Design review of a nanobody against a Nitrospirota response regulatory domain

The binder covers a surface formed by two helices of the target and the strand and loop between them. The helices present mostly charged side chains, while the stretch between them is largely hydrophobic and aromatic. The target is a response regulatory domain-containing protein from a Nitrospirota bacterium, and the binder is a 123-residue nanobody (VHH).

Target sequence: MSGERILIVEDEAIQGMAAKDVLAKDGYDVMPVPFTGEEAIELIEQSPPDLAIIDITLGDEIDGIQVARHLLKKHKVPIIYLTAHTDDETIDEAKKTEPFGFIYKPCEDRDLLKMVDEALKDTDT

Starting binder sequence: QVQLVESGGGLVQAGGSLRLSCTASGRRVLFLAIAWFRQAPGKERDRVSAIQGLNGQTWYHDSVKGRFTISRDNAKNTVYLQMNSLKPEDTAVYYCAADRAGPSDNPEYYDYWGQGTQVTVSS

Computed backbone of the complex, before any changes:
Amino acid sequence: MSGERILIVEDEAIQGMAAKDVLAKDGYDVMPVPFTGEEAIELIEQSPPDLAIIDITLGDEIDGIQVARHLLKKHKVPIIYLTAHTDDETIDEAKKTEPFGFIYKPCEDRDLLKMVDEALKDTDT
Amino acid sequence: QVQLVESGGGLVQAGGSLRLSCTASGRRVLFLAIAWFRQAPGKERDRVSAIQGLNGQTWYHDSVKGRFTISRDNAKNTVYLQMNSLKPEDTAVYYCAADRAGPSDNPEYYDYWGQGTQVTVSS
């Protein structure tokens, strides 16, 4: 029983595991949650996801936008960005990857699930 | 891909009320952040109010706090601006603007715009 593969890139381990638990309970195949952009890129190279949920601000050298760009070089995968704060320049750079949308933290589980479902439907083109 | 249609503008006497609506249609409309801007003759567009896409958090310009209320009906993809205690200085073309990332006070960062609706407040 496999659902769509979901990558969650979140350097706050509790938040990443909470999102994983929510999605897994709803039937998605959630990949191991990397703590860094480098780990995320390694996972993508082994097996790409069907959808990626990426925190824009990772606490390391490779930020979330760079992870998204890496994924999109070879794959047509919807991107949902997570953000806790609005920085117009950072948001403008993220928009250039043409993501499905943005989630401002905190968000309710049902809103996360709804956005993931809608994003997966949107990629059938 | 997203179209915004404003409605509810018109002529009203000072002290009166109007309710503006902004309805989003098209692809990917469910989680848009919506802001209302207004532009009086000879002036730049200023953000009047905004509402976040997912969590419904709101913002108001100081000049309208207590008089204007923004709200959202997600089932209809519609955002409302209830404008009470209107003053002649509220006279402007009101635009709704939408963005997937969230509201900004800089109009350059909004991906989608309506055509505007005139609000005229007479003395």

Structures and binding outcomes here are all computed predictions, not measurements. Numbering runs sequentially along each chain and follows no antibody scheme. Every edit is in the binder.

At the start, CDR1 and CDR2 rest mainly on the target's last helix, with binder R27 and R28 both forming salt bridges to target D122. CDR3 lies across the strand and the other helix, where binder D99 and D111 pair with target K95.

1. Carrying Y109K, the binder is predicted to bind more strongly than the starting design. In CDR3, Y109 lies against target D88 and D92, and its backbone hydrogen-bonds to target K95. Lysine keeps the D88 contact and the backbone bond, and forms a salt bridge with D92. A positive charge suits this acidic patch, but the gain could also come from removing the bulky tyrosine. Elsewhere, binder R100 settles against target G101, and binder A101 leaves target I91. The edit is carried forward.

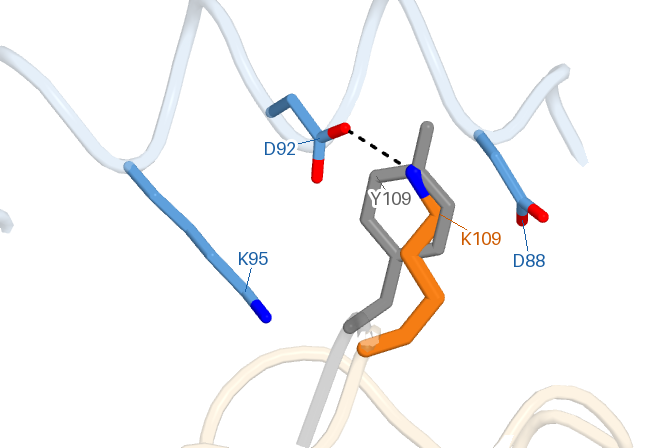
Y109K beside target D88, D92 and K95, with the old side chain in gray, the new one in orange and target residues in blue. Each close-up shows one of several predicted models, with close polar atoms joined by dashes; some don't hold up in repeat predictions, and the text doesn't count them.

2. G102V weakens predicted binding relative to the best design so far. This CDR3 glycine only grazes target Y104, and the valine candidate cannot be placed reliably on the target. A branched side chain may crowd the site or restrict the loop's backbone, though there are no new contacts to confirm either idea. Glycine stays.

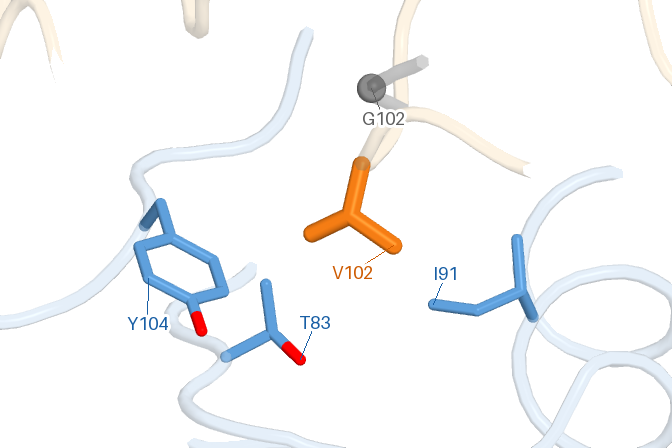
G102V with target T83, I91 and Y104.

3. As I read the prediction, F31E is a large loss for binding. F31 in CDR1 nestles among target F100, K114, M115 and E118, where an aromatic ring, a methionine and the carbon stems of two charged residues offer a nonpolar surface. With glutamate, modelling yields no dependable complex. The likely cause is the loss of the ring's packing, perhaps worsened by a negative charge near target E118. The edit is dropped.

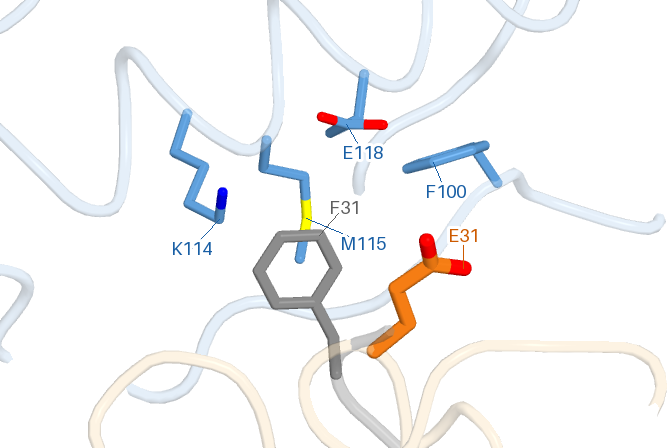
F31E with target F100, K114, M115 and E118.

4. Swap in R100I and the binder ends up much stronger in the prediction. The CDR3 arginine lies against target G101, whereas isoleucine meets target F102, and a compact hydrophobic side chain plausibly suits that aromatic neighbour better.

Other contacts shift too. Binder R27 gains a hydrogen bond to the backbone of target F100, and the backbone bond to target Y104 passes from binder A101 to G102. Binder R28 loses its salt bridge to target D122, and binder F31 loses contact with target F100. The edit joins Y109K in the best design so far.

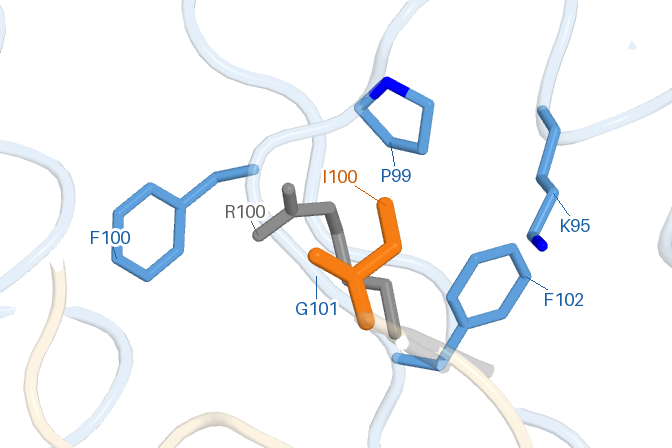
R100I with target K95, P99, F100, G101 and F102.

5. The L30G variant is predicted to be a stronger binder than the best design so far. L30 in CDR1 makes only glancing contact with target K114, and glycine has no lasting contact, so the interface does not explain the gain. Glycine may let the loop sit more comfortably around binder F31. The edit is kept, and the best design so far becomes L30G/R100I/Y109K.

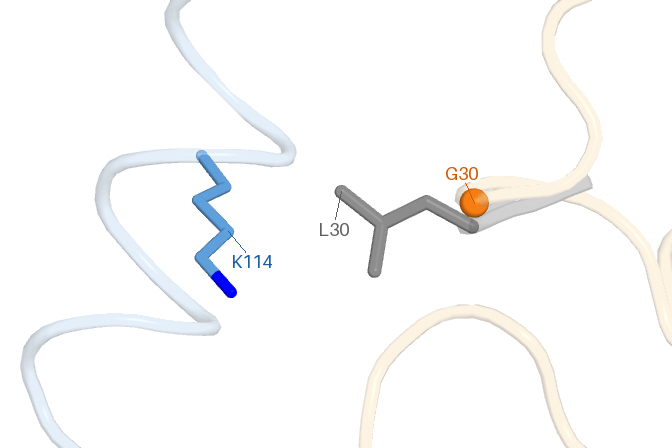
L30G with target K114.

6. With R28N, the binder is expected to hold the target less firmly. By now R28 in CDR1 only brushes target E118, and asparagine finds no consistent partner. So little contact hardly accounts for the loss, although arginine may offer longer-range attraction to this acidic part of the target. R28 is retained.

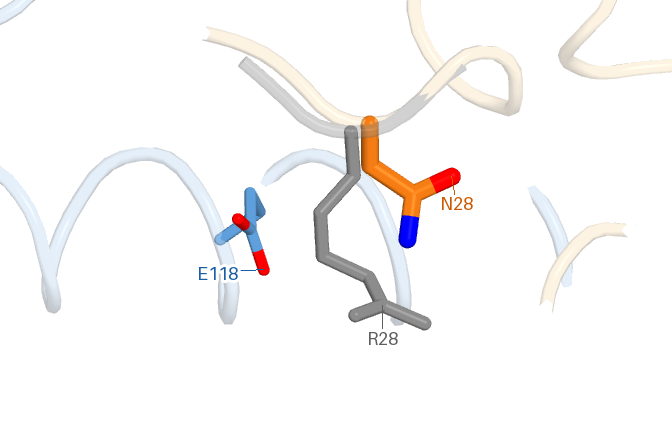
R28N with target E118.

7. Carrying G102Y, the binder is predicted to be weaker than the best design so far. The glycine backbone hydrogen-bonds to target Y104, and tyrosine replaces that bond with packing against the same residue. Together with the valine result, this suggests that a side chain here hinders the close approach of CDR3 to the strand. The candidate is set aside.

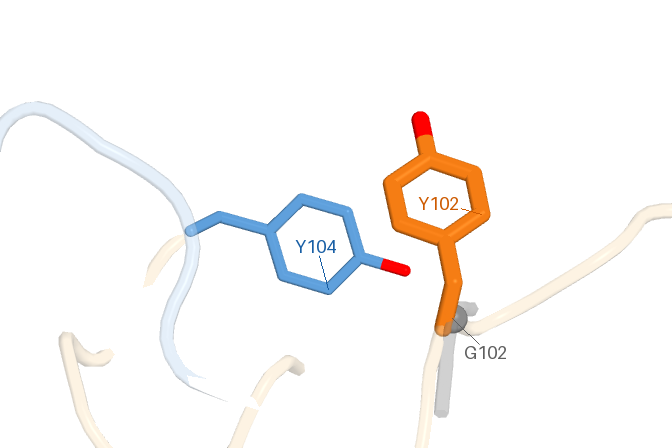
G102Y with target Y104.

8. I100R weakens computed binding. In the best design so far, I100 rests against both target P99 and F102. Restoring arginine exchanges that packing for a hydrogen bond to the backbone of P99. The reversal agrees with candidate 4 and supports the inference that nonpolar contact is worth more here than a polar bond. Isoleucine stays.

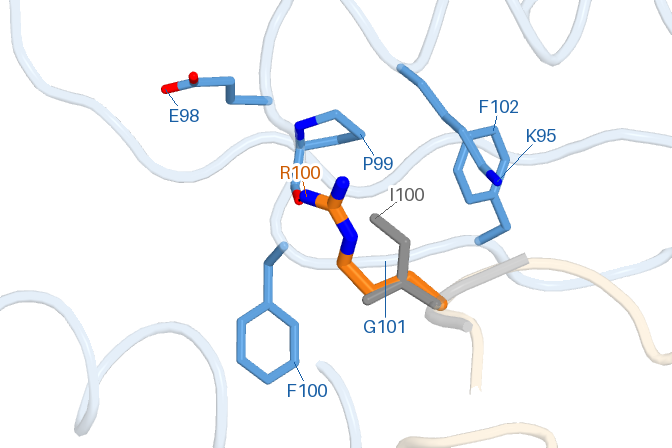
I100R with target K95, E98, P99, F100, G101 and F102.

9. On my reading of the model, K109W is a loss for binding. Tryptophan preserves the contact with target D88 and the backbone bond to target K95, and it reaches target I91, but it gives up the salt bridge to target D92. As with the original tyrosine, either the bulk or the missing charge could be responsible, and this candidate cannot separate the two. Lysine is kept.

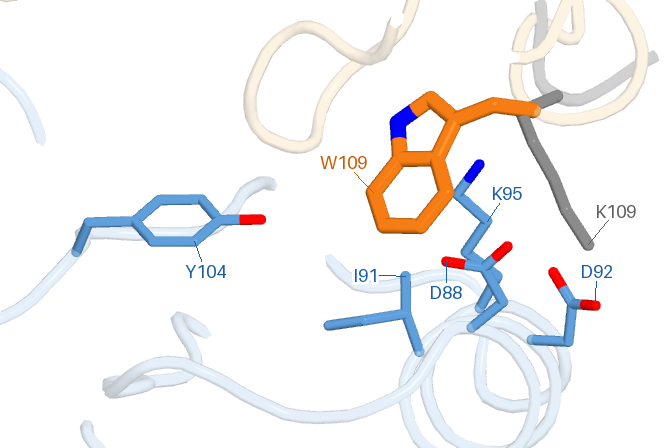
K109W with target D88, I91, D92, K95 and Y104.

10. Swap in K109F and the modelled binder ends up binding about as well as the best design so far. Like tryptophan, phenylalanine touches target D88 and I91, keeps the backbone bond to target K95 and lacks the salt bridge. Binder S104 also gains a hydrogen bond to target D88, which may compensate. The salt bridge therefore looks dispensable, and tyrosine and tryptophan may simply be too large. With no clear gain, K109 remains.

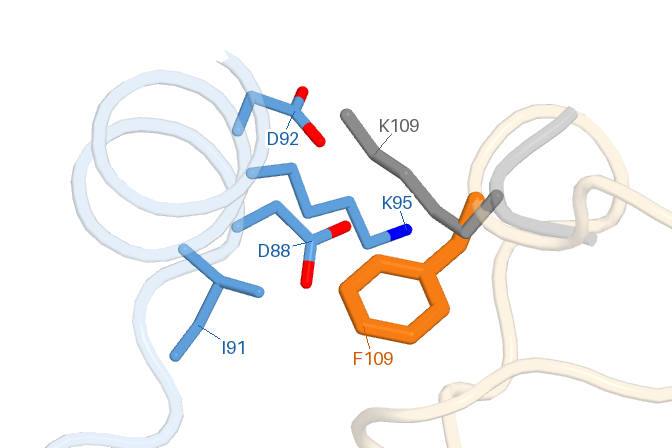
K109F with target D88, I91, D92 and K95.

11. The G102R variant is computed to be a weaker binder than the best design so far. Arginine hydrogen-bonds to the backbone of target T86, forms a salt bridge with target D88 and leans on target Y104, but the glycine's backbone bond to Y104 disappears. The added contacts apparently cannot replace the close fit or backbone shape that glycine allows. The edit is not kept.

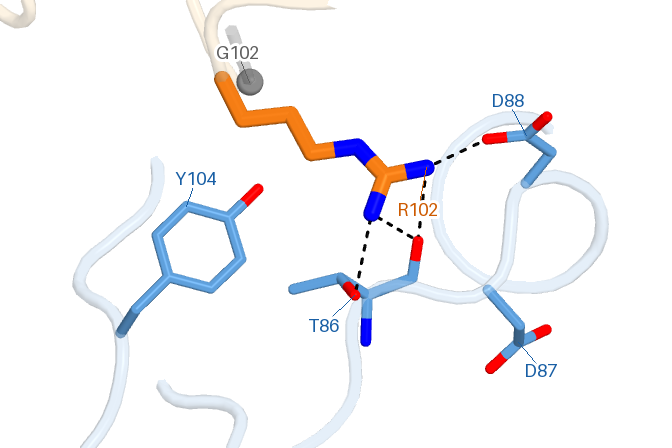
G102R with target T86, D87, D88 and Y104.

12. With R27Y, the binder is predicted to hold the target far less firmly. R27 in CDR1 both lies against target F100 and hydrogen-bonds to its backbone, while tyrosine keeps only the bond. New contacts from binder F31 to target F100 and from binder Q52 to target Y104 do not make up the difference. Arginine's long, flexible side chain probably matters, and its charge may also help on an acidic target. R27 stays.

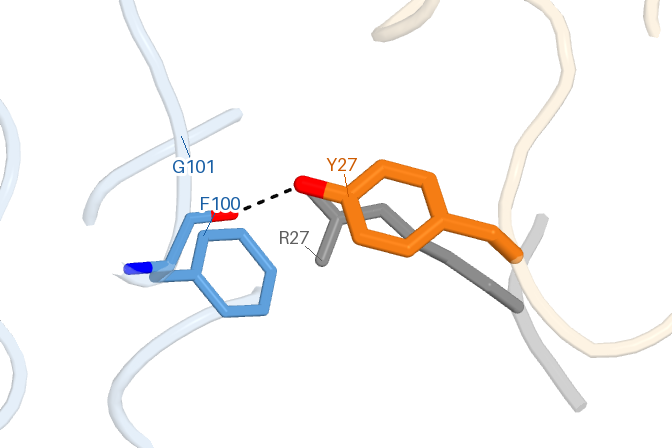
R27Y with target F100 and G101.

13. Carrying I100D, the binder is expected to be far weaker than the best design so far. Isoleucine sits against target P99 and F102, whereas the aspartate candidate has no reliable bound arrangement. Burying a short, charged side chain there would strip it of water and return little packing, which fits the poorer showing of arginine as well. The edit is dropped.

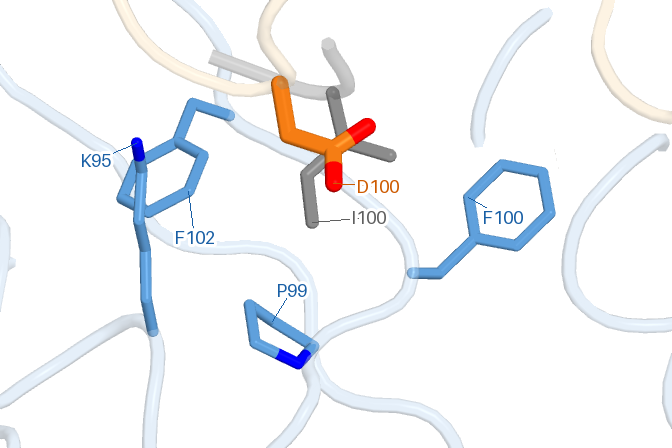
I100D with target K95, P99, F100 and F102.

14. F31P sharply weakens predicted binding. Proline still touches target M115 and E118 but loses phenylalanine's contact with target K114, while binder R28 moves against target E118. Both replacements tried here remove the ring and both cost heavily, so broad coverage of this helix seems important. Proline may also distort CDR1. F31 is retained.

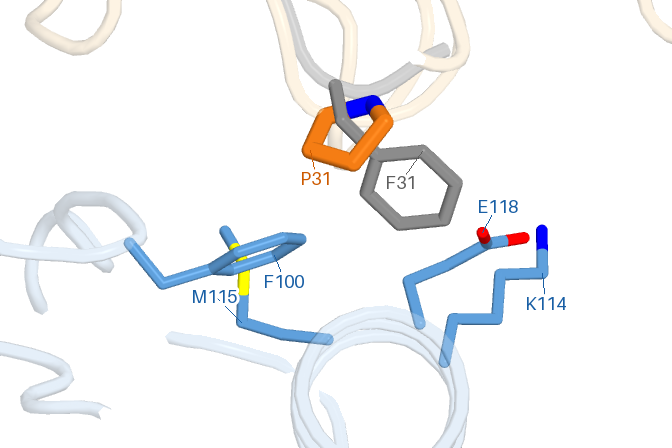
F31P with target F100, K114, M115 and E118.

15. As I see the computed result, R27N is a large loss for binding. Asparagine gives up both the packing and the hydrogen bond at target F100 and merely skims target D122. Binder R28 steps in, lying against target F100 and bonding to the backbones of target P99 and F100, while binder I100 loses its contact with P99. Asparagine is probably too short for the role, and the neighbouring arginine appears to be a poor stand-in. R27 is kept.

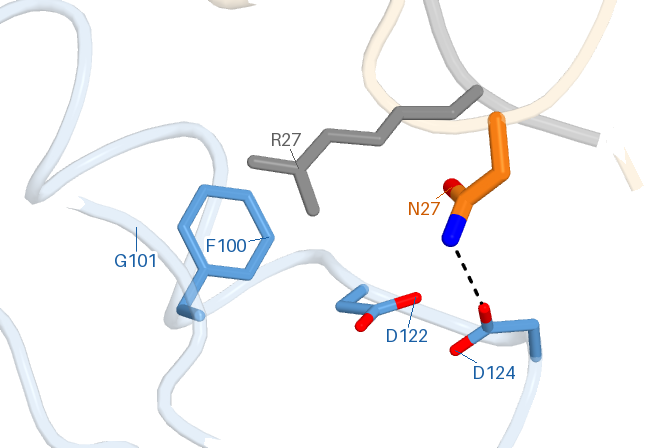
R27N with target F100, G101, D122 and D124.

16. Swap in K109T and predicted binding ends up about level with the best design so far. Threonine loses the salt bridge to target D92 but keeps the contact with target D88 and the backbone bond to target K95. Binder N106 adds a hydrogen bond to target D88. As with phenylalanine, a neutral residue serves here, possibly helped by a new polar contact nearby. The edit is not carried forward.

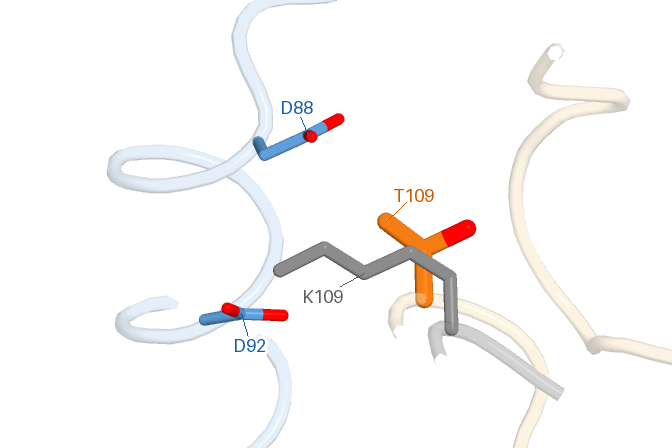
K109T with target D88 and D92.

The best design overall is candidate 5, L30G/R100I/Y109K, which is predicted to bind far more strongly than the starting design. R100I gives the largest single step.

Final binder sequence: QVQLVESGGGLVQAGGSLRLSCTASGRRVGFLAIAWFRQAPGKERDRVSAIQGLNGQTWYHDSVKGRFTISRDNAKNTVYLQMNSLKPEDTAVYYCAADIAGPSDNPEKYDYWGQGTQVTVSS

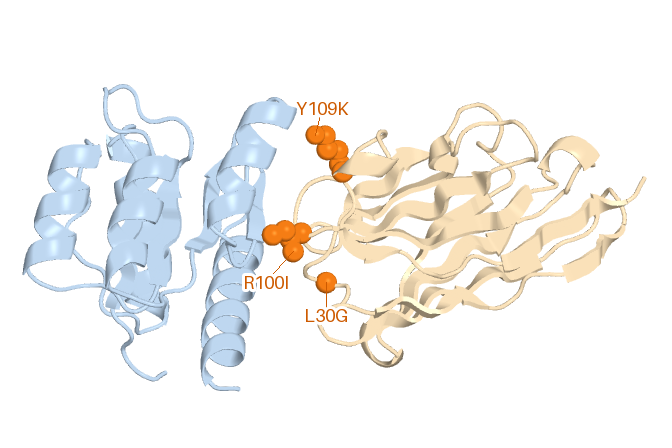
The final complex, with the target in pale blue, the binder in pale orange and the side chains that differ from the start as orange spheres.

On this target, the predictions favor a CDR3 that fits closely against the central loop and strand. That means a compact hydrophobic residue such as isoleucine at binder position 100, against target P99 and F102, and glycine at binder position 102, bonding through its backbone to target Y104. Binder position 109 is more tolerant: lysine, phenylalanine and threonine fare about equally beside target D88.

In CDR1, the predictions favor arginine at 27 against target F100 and phenylalanine at 31 across target K114, M115 and E118. They also prefer arginine to asparagine at 28 and glycine to leucine at 30, for reasons the contacts leave unclear. Several untested contacts complete the modelled interface: binder L54 against target I103, D111 and M115, binder A101 against target F102, and the salt bridges from binder D99 and D111 to target K95.

In the binder, the predictions argue against charge at 100, a side chain at 102, tyrosine or tryptophan at 109, and replacing R27 or F31, even when the replacement brings new contacts.